Scientist: The target is a putative short chain dehydrogenase/reductase family oxidoreductase from Gammaproteobacteria: MKGIVVITGAASGIGAAVVKTELTQAKRHIVAIDIDEAGLDCIKQSLTADEKERITFCCIDLTDINAMQAAVSGFCCRGDGVDKIIISHALSNENQIDQQSVWDRVLDVNLHSTQRFLAALEPHINIHGRVVILSSVLGKAGKVSNSAYCVSKHGLLGLVKSLALDWAPRKITVNAVMPCWVDTPMLRRELAPQADALGITVDRMIRQIKKRIPLKQLVKDSDVADTIAFLTSSSAAMITAQGIVIDGGFGCGV

The starting nanobody, numbered sequentially along its chain, is: QVQLQESGGGLVQAGGSLRLSCAASGRIFGILIMAWFRQTPGKEREFVAAIMWDFDLTLYADSVKGRLTISRGNAKNTVSLQMNVLKPDDTAVYYCAAVRKLGGEWSQYWGQGTQVTVSS

Predicted structure:
Amino acid sequence: MKGIVVITGAASGIGAAVVKTELTQAKRHIVAIDIDEAGLDCIKQSLTADEKERITFCCIDLTDINAMQAAVSGFCCRGDGVDKIIISHALSNENQIDQQSVWDRVLDVNLHSTQRFLAALEPHINIHGRVVILSSVLGKAGKVSNSAYCVSKHGLLGLVKSLALDWAPRKITVNAVMPCWVDTPMLRRELAPQADALGITVDRMIRQIKKRIPLKQLVKDSDVADTIAFLTSSSAAMITAQGIVIDGGFGCGV
Amino acid sequence: QVQLQESGGGLVQAGGSLRLSCAASGRIFGILIMAWFRQTPGKEREFVAAIMWDFDLTLYADSVKGRLTISRGNAKNTVSLQMNVLKPDDTAVYYCAAVRKLGGEWSQYWGQGTQVTVSS
């Protein structure tokens, strides 16, 4: 029996794209986890009856330690083990250095909950398991008013490297993906007030952003999901401890 | 709360160059965008160029593409507009603008403008 695939942040964006990819390409059971109940319900209602048999939805806040531990006990109790773990949940709130509650919340969601969740899953990870964690290009760079977010994404790269070494004897690979300029509703909502202030459309702003990207396109959530599918395949068995940038060449230059 | 001071305008012959400058002062914390607009008599103010502090991302109106360059100035919280190969159609009052986000609220500030006149 093949082990399960565990996906956090599954209700939207990259996480939802990963769910879609796993439903169409593998026969593994999927555990889809998100705090957004409406987003999970939307995915559930789009599924065929056969697809519904392959997926379990968990609506939980992963920072709630008791709820997280109960969920892990629930979906791991059948003894199939875990073959793939995709961590894509995050909070992207801006902060000033003195906004302690925002700082604490961002770190708790992005970094601490990830560490606790992986600790709970570790006894259940099968030999040859695959772990992919969504970091960001802000895992290697900074951004104004984003100290907590940047620290959390930098910290995830450290976690990836250390766990890759710890889990190598079990042939488990641990990698990060580091996307930038992913075309999502969140990106567009962030750009909208700026476009309004300039008297231009969001699409016009995106056109100018694309000019800065060597491949001349925003990254799609499916582009990130396809890279994750490769990193979690047998073809990536010798790729571990890596942060894979997915930015269309934006960070390299012009 | 934010004061914007433009400089560098004036009279120039067609094909010539000018460099406009804008300095922000006052409560400048939270400025995310500095931009140039222009206005000819009888028309609405139109976007010319902007620089977003994140990644120094620049944006340009199609009408000025390749001829005008926005950049950060040498002084703190200053932007420049290098204007090359000027045409009579570039004659306008040029306004500096700043867009600030503070506490989740967006604000927009305007300078008083500087006249650019391009003679044929």

Where is the site?

Colleague: It spans a helical stretch of the target from Glu190 to Arg212, plus loops including those around Glu94 and Val144. All structures and outcomes here come from computation, not from measurement.

Scientist: What does isoleucine in place of Leu57, in CDR2, do?

Colleague: Leu57 has no dependable contacts, since the starting nanobody can't be placed reliably. The mutant is expected to be a much stronger binder and becomes the parent sequence. Ile57 rests against the target's Trp181, Gln208, Ile209 and Arg212. Branching nearer the backbone probably fits this patch better.

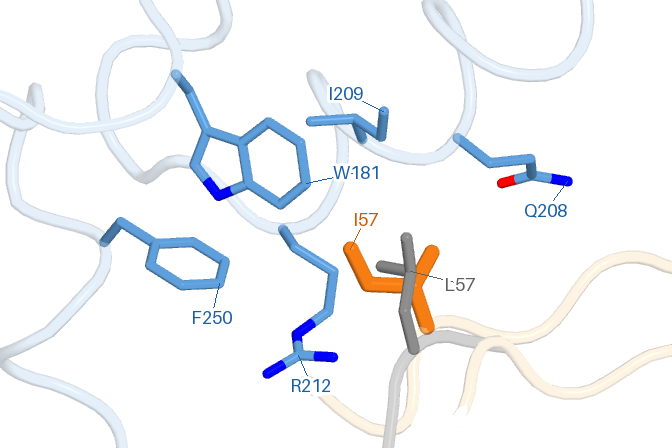
Isoleucine in place of Leu57 near the target's Trp181, Gln208, Ile209 and Arg212, with the old side chain gray, the new orange and target residues blue. In every panel, a dashed line is a polar contact in that particular model; the description keeps to bonds found in a majority of the models.

Scientist: And isoleucine in place of Phe29 in CDR1, with arginine in place of Gly103 in CDR3?

Colleague: Phe29 lies against the target's Gln96 and Ser145, while Gly103 has no consistent partner. The pair is predicted to boost binding, and both are kept. Ile29 only grazes Val144, and the binder's Asp54 leaves Lys143, but Arg103 meets Gln96 and Gln99 and forms a salt bridge with Asp98. That charge pairing may help, though this mutant can't separate the swaps.

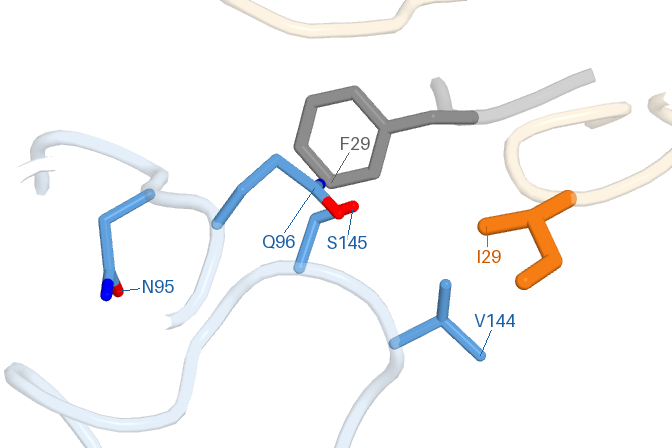
Isoleucine in place of Phe29, with the target's Gln96, Val144 and Ser145.

Scientist: What about histidine in place of Lys101, in CDR3?

Colleague: Lys101 leans on the target's Glu94 and forms salt bridges with it and Glu190. Predicted binding is about unchanged, so lysine stays. His101 hydrogen-bonds to Glu94, suggesting the salt bridges are replaceable.

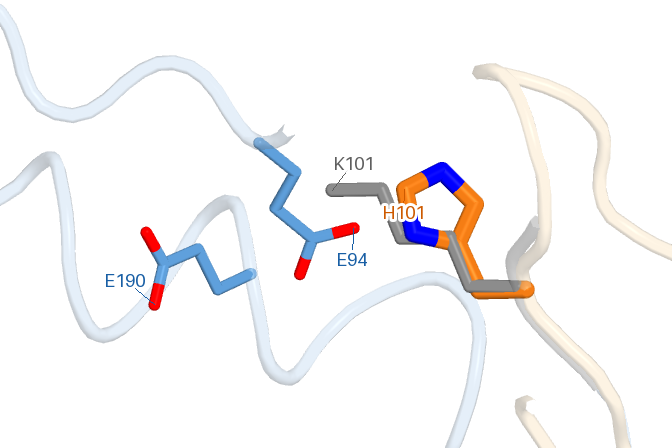
Histidine in place of Lys101, with the target's Glu94 and Glu190.

Scientist: Tyrosine in place of Ile57?

Colleague: In this parent, Ile57 sits against the target's Gln208, Ile209 and Arg212. The modelled interaction gets much weaker, and isoleucine stays. The nanobody no longer docks convincingly. Since leucine also fares poorly, the spot seems selective for shape.

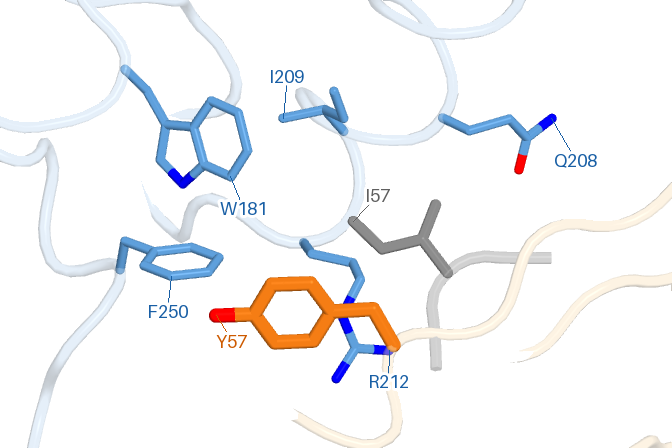
Tyrosine in place of Ile57, with the target's Gln208, Ile209 and Arg212.

Scientist: How does alanine in place of Ile33, in CDR1, fare?

Colleague: Ile33 touches the target's Gln194 and Leu198. The mutant badly underperforms in silico and is dropped. Its placement becomes uncertain, perhaps because a methyl group leaves a gap against the helix.

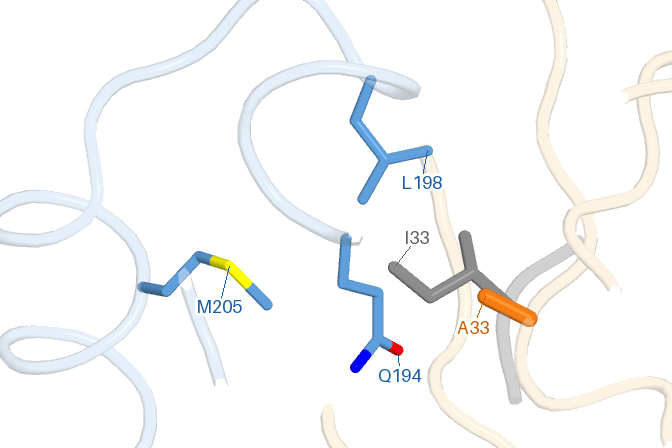
Alanine in place of Ile33, with the target's Gln194 and Leu198.

Scientist: And lysine in place of Gly30, also in CDR1?

Colleague: Gly30 just brushes the target's Val144. This swap is predicted to diminish binding sharply, so glycine remains. Lys30 contacts Val144 and Ser145, hydrogen-bonds to the Val144 backbone and forms a salt bridge with Glu94, which the binder's Lys101 lets go. The added contacts don't explain the decline; possibly the loop needs glycine's small size or flexibility.

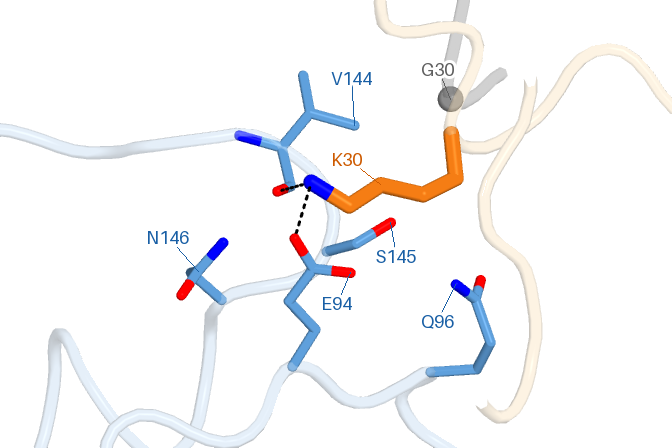
Lysine in place of Gly30, with the target's Glu94, Val144 and Ser145.

Scientist: What happens with phenylalanine in place of both Leu32 and Ile33?

Colleague: Both CDR1 residues meet the target's Gln194, and Ile33 also meets Leu198. The mutant is expected to be a far weaker binder, and neither swap is kept. No reliable arrangement emerges. The rings may crowd the helix, but either could be responsible.

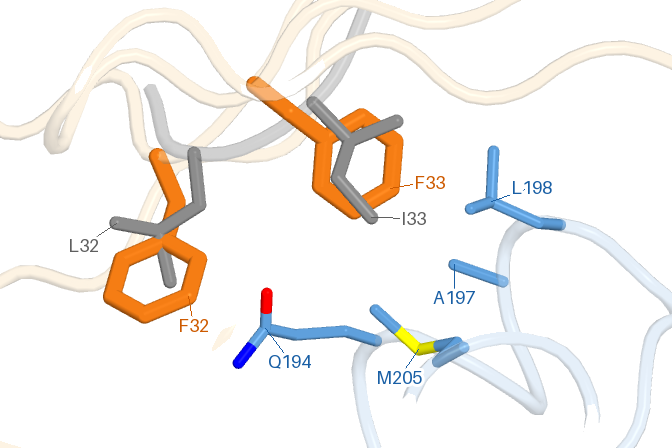
Phenylalanine in place of Leu32 and Ile33, with the target's Gln194 and Leu198.

Scientist: Valine in place of Ile29?

Colleague: Ile29 has only a glancing contact with the target's Val144. The mutant performs about equally in silico, so the parent sequence stands. Val29 skims Gln96, Val144 and Ser145, probably too lightly for one carbon to matter.

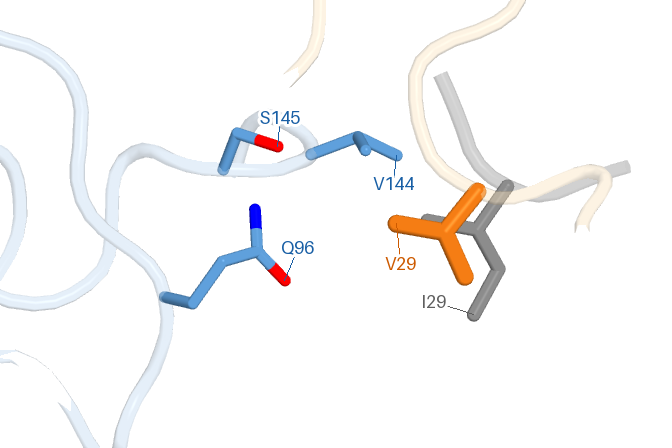
Valine in place of Ile29, with the target's Gln96, Val144 and Ser145.

Scientist: What about leucine in place of Lys101?

Colleague: Lys101 still has its salt bridges to the target's Glu94 and Glu190. The modelled interaction gets stronger, and leucine joins the parent sequence. Leu101 lies against Glu94, which now hydrogen-bonds to the backbone of the binder's Arg103 and Gly104. Leucine may free Glu94 for those bonds, whereas lysine and histidine engage it themselves.

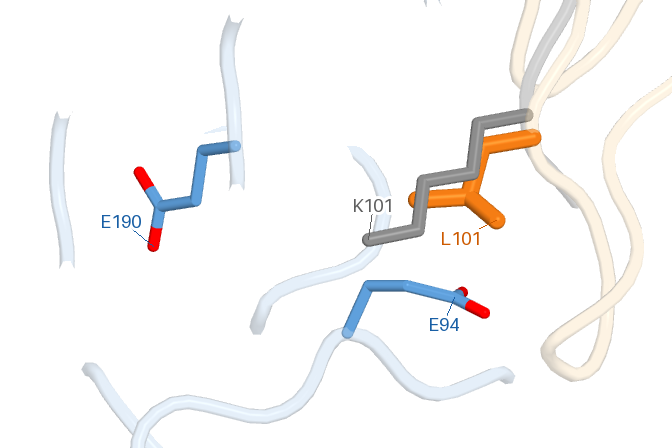
Leucine in place of Lys101, with the target's Glu94 and Glu190.

Scientist: Alanine in place of Phe55, in CDR2?

Colleague: The ring contacts the target's Trp181 and Phe250, and the backbone hydrogen-bonds to Arg212. Predicted binding hardly moves, and phenylalanine is retained. Ala55 keeps only the backbone bond, so the aromatic contacts appear dispensable.

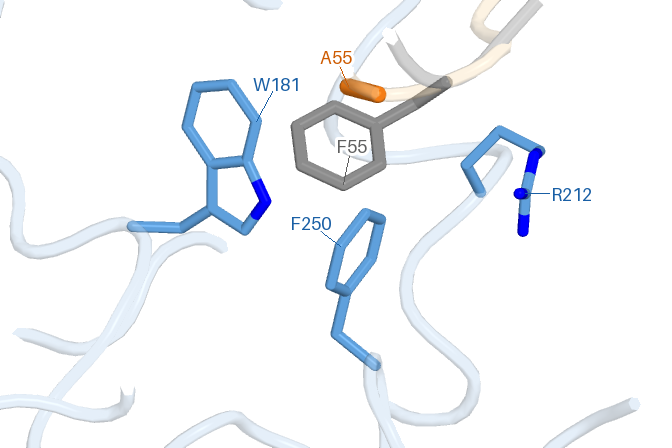
Alanine in place of Phe55, with the target's Trp181, Arg212 and Phe250.

Scientist: And arginine in place of Leu102, in CDR3?

Colleague: Leu102 rests on the target's Gln96. The modelled interaction holds steady, so leucine stays. Arg102 keeps that contact and adds a hydrogen bond to Gln96, which may merely replace one with water.

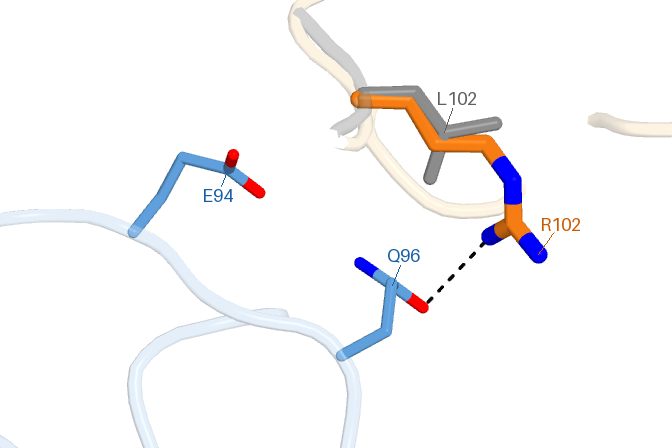
Arginine in place of Leu102, with the target's Glu94 and Gln96.

Scientist: How about leucine in place of Ile33, with tyrosine in place of Gly104 in CDR3?

Colleague: Ile33 contacts the target's Gln194 and Leu198, and Gly104's backbone bonds to Glu94. Together they are predicted to diminish binding greatly, and both are discarded. Leu33 keeps the same partners, but Tyr104 loses the bond and scarcely reaches Asn93. The binder's Val99, Leu101 and Leu102 lose their contacts, although Ile29 gains Gln96 and Asp54 pairs with Lys143. A displaced CDR3 is plausible, but neither swap is isolated.

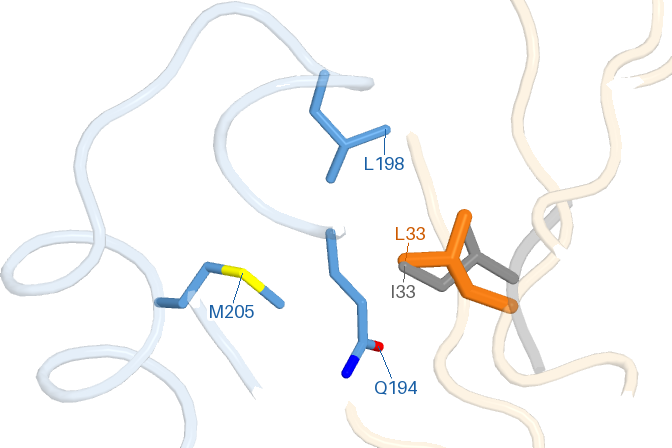
Leucine in place of Ile33, with the target's Gln194 and Leu198.

Scientist: Isoleucine in place of Val99, in CDR3?

Colleague: Val99 touches the target's Ala197. The mutant is expected to bind about as well, and valine is kept. Ile99 also reaches Leu198, but the binder's Gln108 loses its packing against Ala197, so the effects may cancel.

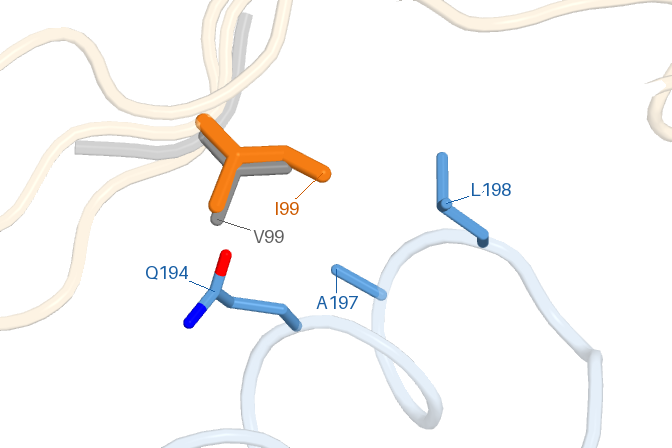
Isoleucine in place of Val99, with the target's Ala197 and Leu198.

Scientist: And asparagine in place of Arg103?

Colleague: Arg103 lies along the target's Gln96 and Gln99, pairs with Asp98 and bonds to Glu94 through its backbone. The mutant underperforms in silico by a wide margin, so arginine stays. Asn103 only hydrogen-bonds to Gln99, and the binder's Gly104 also loses Glu94. Arginine's reach and charge probably anchor the loop.

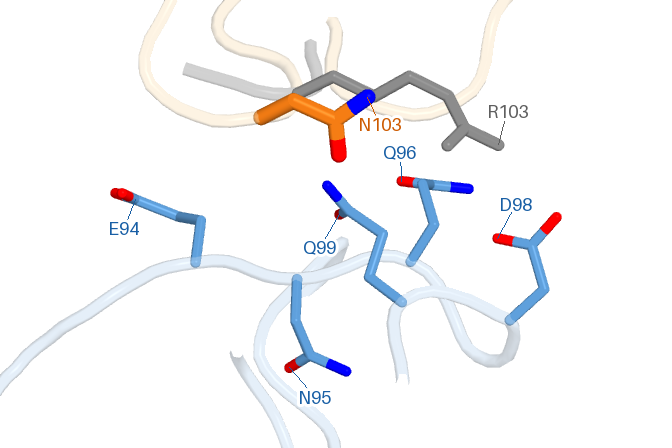
Asparagine in place of Arg103, with the target's Glu94, Gln96, Asp98 and Gln99.

Scientist: Which design is best overall?

Colleague: The one carrying Ile29, Ile57, Leu101 and Arg103. It has a confidently modelled interface and is expected to be a much stronger binder than the start: QVQLQESGGGLVQAGGSLRLSCAASGRIIGILIMAWFRQTPGKEREFVAAIMWDFDITLYADSVKGRLTISRGNAKNTVSLQMNVLKPDDTAVYYCAAVRLLRGEWSQYWGQGTQVTVSS

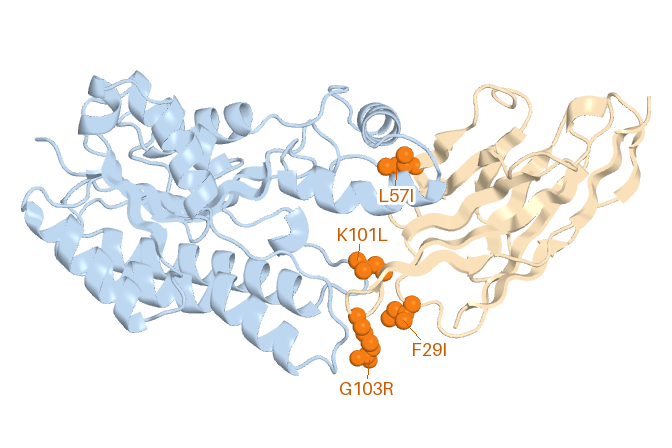
The final complex, with the target pale blue, the binder pale orange and side chains that differ from the start as orange spheres.

Scientist: So what does this target want from a binder?

Colleague: The predictions favor hydrophobic contact along its helices: the binder's Ile57 against Gln208, Ile209 and Arg212, and Ile33 against Gln194 and Leu198. The binder's Phe37, Phe47 and Ala50 also surround Leu198, though no swap tests them. At the target's acidic loop, they favor Arg103 reaching Asp98, and Leu101 beside Glu94, with CDR3's backbone bonding to that glutamate. Binder positions 29, 55, 99 and 102 tolerate the single swaps tried.

They disfavor leucine or tyrosine at 57, alanine at 33, lysine at 30 and asparagine at 103, as well as the paired swaps that put aromatic rings at 32 and 33 or at 104. Extra contacts alone don't guarantee stronger predicted binding.